# Shaping a minibinder against shikimate kinase

The target is shikimate kinase from Treponema sp.

Target sequence: MALNKSIILVGIKHSGKTTQGRALAAKYNCEFYDTDDVIQELMGKSPREIYNTEGKDSFLGAEKLACQHLKSILESKPVIVATGGGICENEEAVRHLATNSIFVYLNVDEKTAADRIVREAKTDGNNNITDQSSLPSYIAKKNPATIDDVRAYFHNFYEERTKKYSMLADITINPGSLGPSKVTAEIVNKVQK

Starting binder: MSEEERERYGVPPEVLARAYAEEKDDEVAFSSVKLRLSARGELAIEALKEAAERQEDPRLRERLERSVERAERAYREAQAREARQ

A model of the two together, with the target as the first chain:
Amino acid sequence: MALNKSIILVGIKHSGKTTQGRALAAKYNCEFYDTDDVIQELMGKSPREIYNTEGKDSFLGAEKLACQHLKSILESKPVIVATGGGICENEEAVRHLATNSIFVYLNVDEKTAADRIVREAKTDGNNNITDQSSLPSYIAKKNPATIDDVRAYFHNFYEERTKKYSMLADITINPGSLGPSKVTAEIVNKVQK
Amino acid sequence: MSEEERERYGVPPEVLARAYAEEKDDEVAFSSVKLRLSARGELAIEALKEAAERQEDPRLRERLERSVERAERAYREAQAREARQ
């Protein structure tokens, strides 16, 4: 099966973009790139490190440069690209990634995504958050005291991001309770149509 | 085939109209259009024009028409900026 256009996977953190990206690259026998890895290669620092020490504008600049680098590859051959969970906030990066490509949105439902965040949160074994750094930055900066606070802050974030990714995407996938291989098959099926 | 893919990957005008109907703040509504404009350029503008043309509610139609003008200006400015590179 040959790929005619590159596939750009978008969606919030924990939507399975990297897992699906590697599976698609194996299926199509093509290269896989993760924009966060490209940022680290170009800048010598992780995306989180750049954000925490240099701020959001520096991170957006680094992400733009990474996607500009990927544009050259997208012009030469179809590949699979997994993006950072916040790529919808970076219009110039998106412009570069639109080169000879389609955007596929992995729309993981809110409860599933929130449960993954809560599972990784450091707590007192109950409802109280004990380490803000265990949370995604957009939640941690609001200084939630409890898991309930985390879920409430995530709800607003999720609604905002879903609107943006739904508008950006050429194809939306709703994984639901499907296993990873069935999600991969659905992506392949929709890209072919 | 290429034309088929463009139609397949376009944003339906009714999706744009619904986004504006559900969001009263024009700046917030336009932010989603800006992202699509960055990805698809003129196709996003054409979809927005169709959304405005099809809209029966005159208040919503006027909002969409203003957004078309903003989108066209933003697109021209982006093209001019890239041409200087």

Every structure and binding outcome here is a computed prediction, not a measurement.

## Helix 3 and its flanks

Does A39F bring about stronger predicted binding than the starting design, our first template? No, it weakens sharply. Binder Ala39, on helix 3, lightly brushes target Val94, Ala98, Phe103 and Leu168. With phenylalanine there, the binder cannot be placed reliably. The patch is hydrophobic, but probably has no room for a ring.

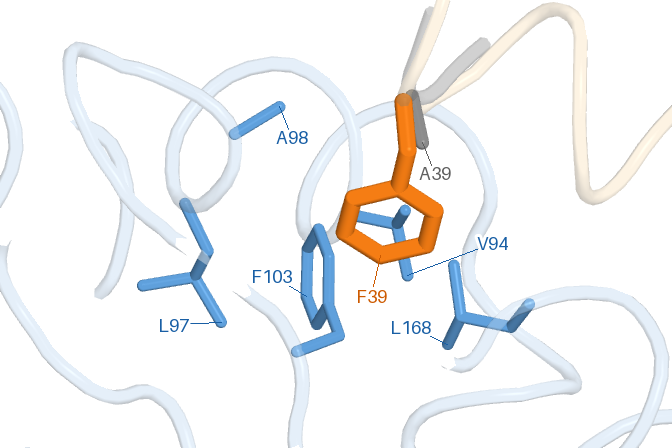
A39F on the template's pose, with the old side chain gray, the new one orange, and target Val94, Leu97, Ala98, Phe103 and Leu168 blue. Only one of the repeated predictions is pictured each time, with dashes for its possible hydrogen bonds; the description keeps to bonds found in a majority of the models.

What would you expect from A78E? Expect roughly unchanged binding, so the template stays. Binder Ala78, on helix 5, has no lasting contact with the target, and glutamate only grazes target Arg95. Opposite charges that meet so loosely seem to add little.

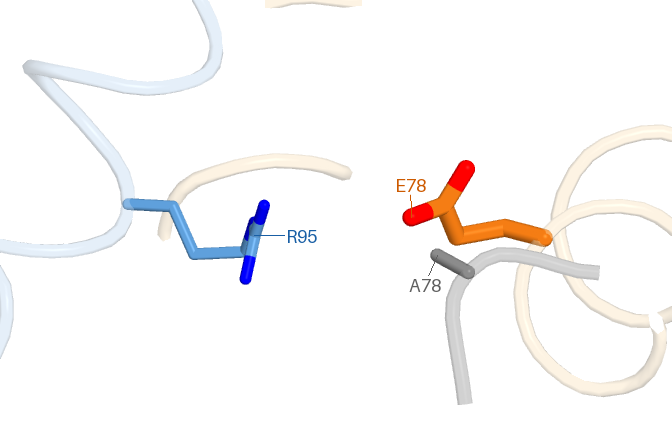
A78E beside target Arg95.

Can the Y9F/S38A variant out-bind the template? Yes, by a large predicted margin, and it becomes the template. On helix 1, binder Phe9 lacks tyrosine's hydroxyl, keeps its contacts with target Ile102 and Asp170, and adds Lys5. On helix 3, binder Ala38 rests against target Glu91, as serine did, and also reaches Arg95, which loses its salt bridge to binder Glu82. Shedding hydroxyls may make both sites easier to bury, but this step cannot divide the credit.

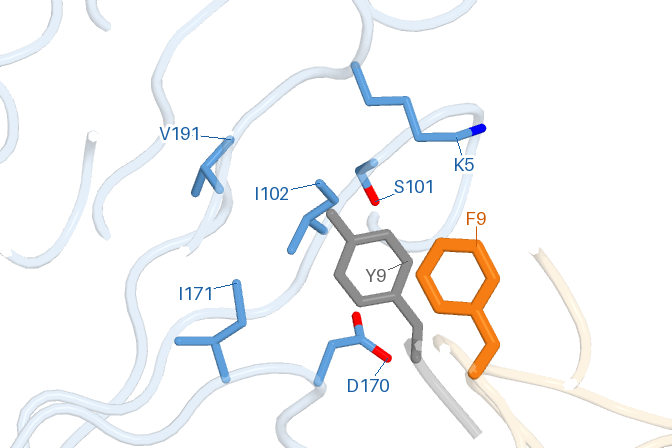
Y9F among target residues including Lys5, Ile102 and Asp170.

Any binding penalty from F9T? Yes, a penalty is predicted, and Phe9 stays. The binder's ring lies against target Lys5, Ile102 and Asp170, whereas threonine only skims Asp170. Binder Arg8 and Arg36 also lose hydrogen bonds to the target backbone, though helix 3 gains some packing. Threonine is probably too short and polar to replace the ring.

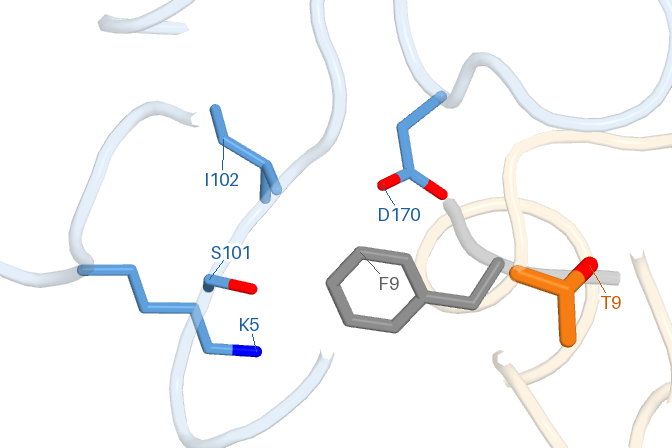
F9T with target Lys5, Ser101, Ile102 and Asp170.

## Around target Met167 and Leu168

Does S32L bring about stronger binding than the template's? Yes, stronger binding is predicted, and the swap is carried forward. Binder Ser32, on helix 3, touches only target Met167, while leucine also reaches Lys163 and Lys164, whose long carbon stems plausibly suit a hydrophobic neighbor. Binder Val15 now meets target Met167, and binder Glu23 forms a salt bridge with Lys163, although helix 1 gives up some contacts.

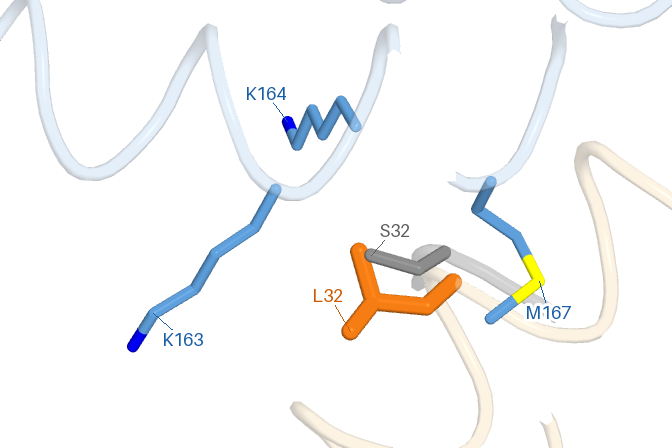
S32L with target Lys163, Lys164 and Met167.

What would you expect if A39G were applied? Expect much weaker binding, so Ala39 stays. In this template, binder Ala39 sits against target Phe103; with glycine, no dependable bound arrangement emerges. Removing the methyl group may both leave a gap and loosen helix 3.

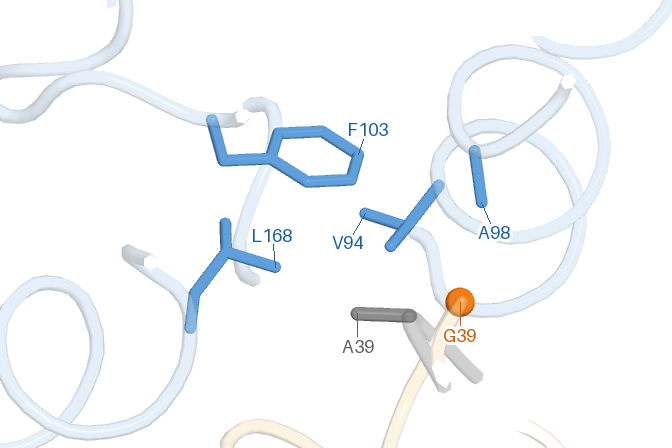
A39G on the template's pose, with target Val94, Ala98, Phe103 and Leu168.

Can the L16M variant out-bind the template? No, the prediction is a tie, and Leu16 is kept. Either side chain on binder helix 2 leans on target Met167, suggesting that these similarly sized hydrophobic residues do the same job.

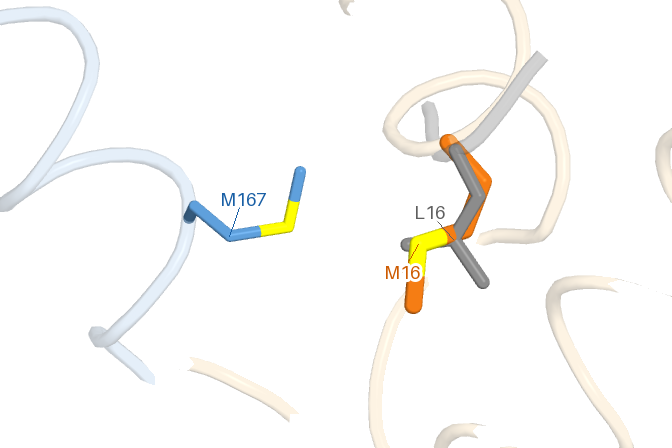
L16M beside target Met167.

Any binding penalty from R36K? None; it brings a large predicted bonus and joins the template. On helix 3, binder Lys36 does what arginine did: it hydrogen-bonds to the backbone of target Met167 and Leu168, lies against Met167 and forms a salt bridge with Asp170. These contacts do not explain the gain. Elsewhere, binder Arg8 gains a hydrogen bond to the backbone of target Asn4, binder Phe9 reaches target Lys5 and Asn100, and binder Arg81 no longer sits near the like-charged target Arg95. The smaller lysine may let the whole binder settle better.

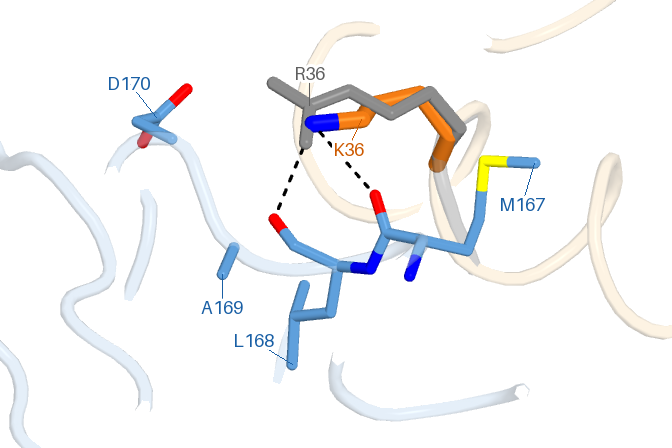
R36K with target Met167, Leu168, Ala169 and Asp170.

Does V15L/L35I bring about stronger binding? No; predicted binding matches the template's, and neither swap is kept. Leucine at binder position 15 touches target Met167 just as valine does. On helix 3, binder Leu35 spans target Cys88, Val94, Lys164 and Leu168, while isoleucine retains only Lys164 and Leu168. Either that loss matters little or the other swap offsets it.

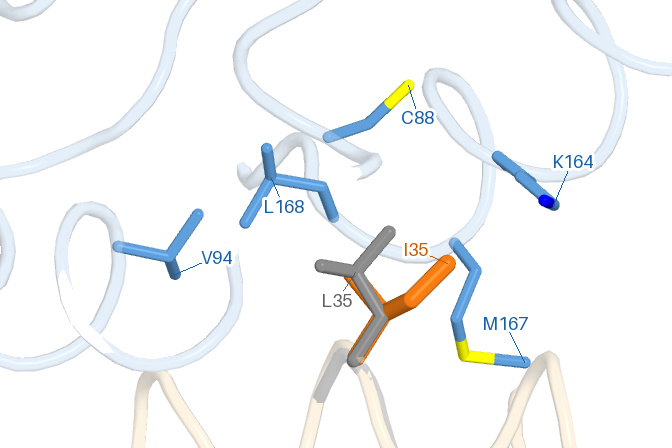
L35I with target Cys88, Val94, Lys164, Met167 and Leu168.

## Helix 1, helix 3 and the charged rim

What would you expect from F9Y? Expect weaker binding, so the template keeps Phe9. The binder's ring now nestles against target Lys5, Asn100 and Ser101, but tyrosine holds no consistent contact. Its hydroxyl may be costly to bury here. Tested alone, this reversal suggests that Y9F contributed to the earlier paired gain.

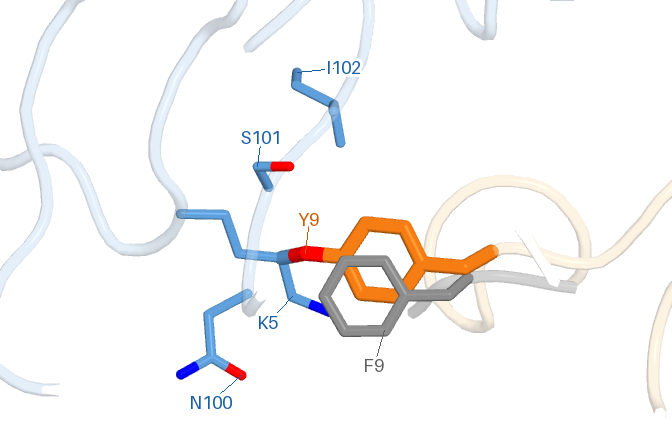
F9Y with target Lys5, Asn100, Ser101 and Ile102.

Can the E23Q/K34Y variant out-bind the template? No, it is predicted to fall far short and is set aside. Binder Glu23, in a loop, pairs with target Lys163, and binder Lys34, on helix 3, pairs with target Glu91. Both salt bridges vanish: glutamine hardly reaches Lys163, and tyrosine touches Glu91 without a complementary charge. Helix 1 loses contacts too. Neither swap can be blamed alone.

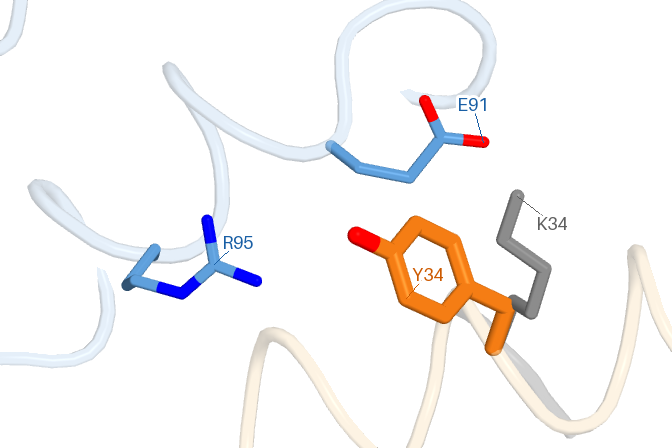
K34Y with target Glu91 and Arg95.

Any binding penalty from K34N/A39W? Yes, a heavy one is predicted, and the template stands. Asparagine removes the charge that binder Lys34 offers target Glu91, while tryptophan puts a bulky ring where binder Ala39 faces the hydrophobic patch. No trustworthy complex results. Crowding would fit the A39F result, but this step does not isolate it.

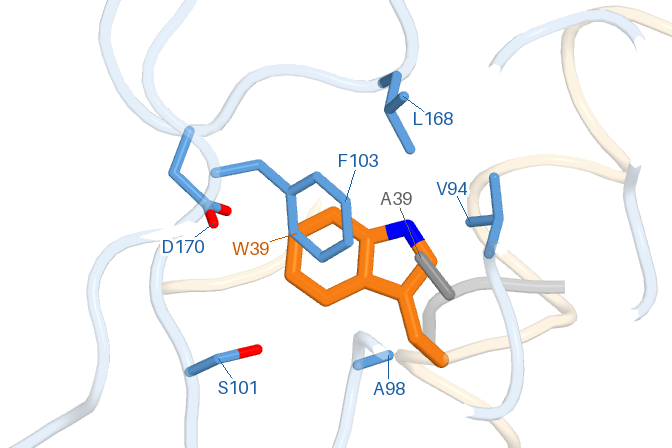
A39W among target residues including Val94, Ala98, Phe103 and Leu168.

Does R8Q/A39G bring about stronger binding? No, predicted binding weakens greatly, and both swaps are dropped. In the template, binder Arg8 engages target Asn4 and Lys5, and binder Ala39 lies at the hydrophobic patch. The variant's position on the target is uncertain. Glycine is the likelier cause, since A39G alone had a similar effect.

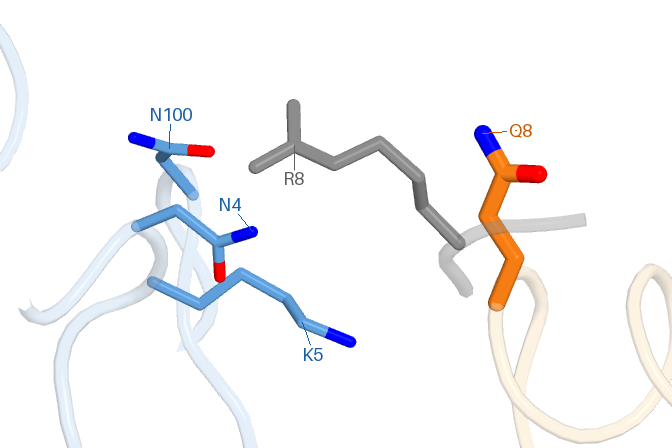
R8Q on the template's pose, with target Asn4, Lys5 and Asn100.

What would you expect if V15A/E23K were applied? Expect much weaker binding, leaving the template unchanged. Shortening binder Val15 removes its contact with target Met167. Binder Lys23 still touches target Lys163, but like charges replace the salt bridge, and helix 1 again loses contacts. Repulsion and lost packing may both contribute.

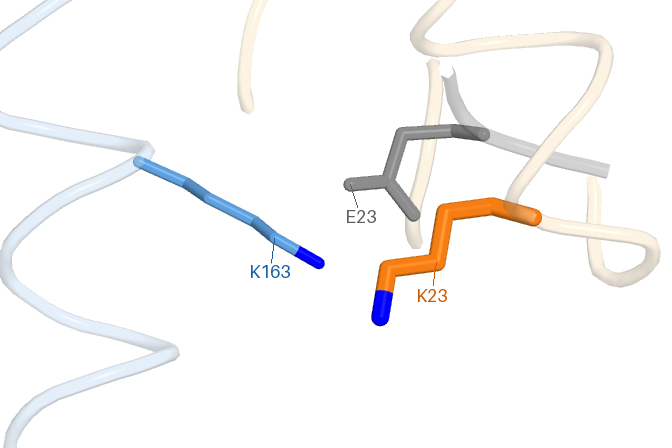
E23K beside target Lys163.

Can R8Q alone out-bind the template? No, it ties in the prediction, and Arg8 stays. Binder Gln8 gives up the hydrogen bond to the backbone of target Asn4 and only brushes Lys5. Those contacts appear dispensable, which further implicates glycine in R8Q/A39G.

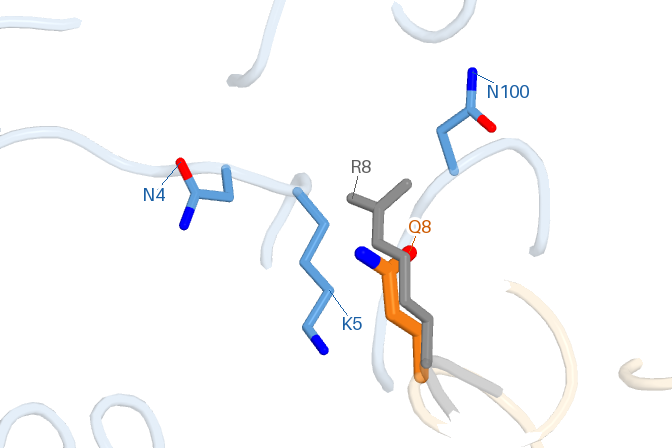
R8Q with target Asn4, Lys5 and Asn100.

Any binding penalty from R40E? Yes, a large predicted penalty, so Arg40 is kept. On helix 3, binder Arg40 hydrogen-bonds to the backbone of target Ser101 and forms a salt bridge with Asp170. Glutamate finds no stable partner, and the binder docks differently. Repulsion from Asp170 is a plausible cause.

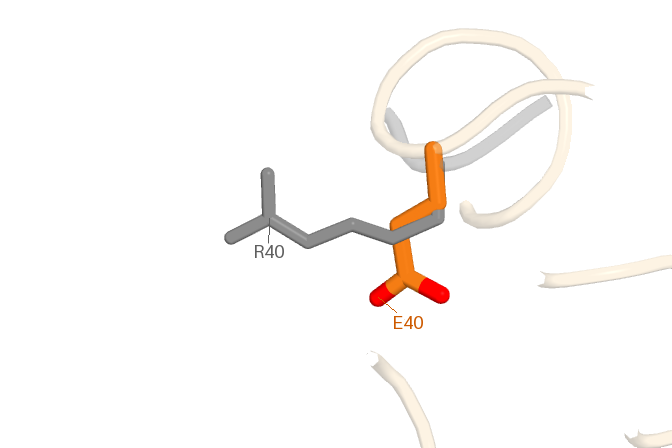
R40E, with the template laid onto the variant's pose.

## The whole interface

The best design carries Y9F/S32L/R36K/S38A. It is predicted to bind far better than the start, through a confidently modelled interface.

Final binder: MSEEERERFGVPPEVLARAYAEEKDDEVAFSLVKLKLAARGELAIEALKEAAERQEDPRLRERLERSVERAERAYREAQAREARQ

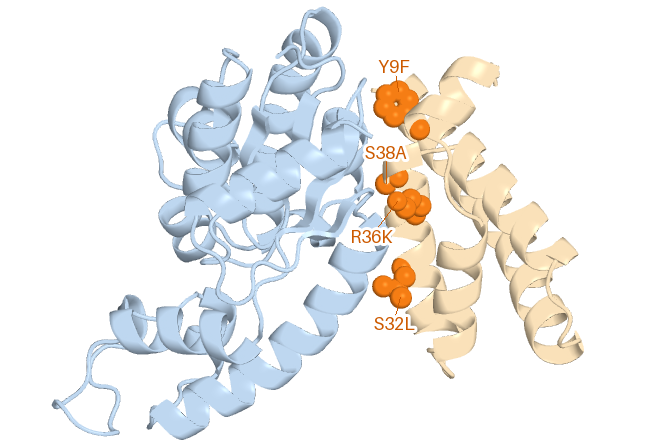
The final complex, with the target pale blue, the binder pale orange and the side chains that differ from the start as orange spheres.

The predictions favor a binder anchored by helix 3. Its Leu32 and Leu35, supported by Val15 and Leu16 from helix 2, supply hydrophobic contact around target Met167 and Leu168. Binder position 39 favors alanine, and position 9 favors phenylalanine over tyrosine or threonine. Ala38 belongs to the best design but is never tested alone.

They also favor complementary charges: lysine rather than arginine at binder position 36, and Arg40, both facing target Asp170. Binder Glu23 opposite target Lys163 and binder Lys34 opposite target Glu91 look worth keeping, though that evidence comes from paired swaps. Binder positions 8, 16 and 78 tolerate the alternatives tried. For stronger predicted binding, avoid bulky rings or glycine at 39, hydroxyl-bearing side chains at 9, and charge reversal at 40 and probably at 23.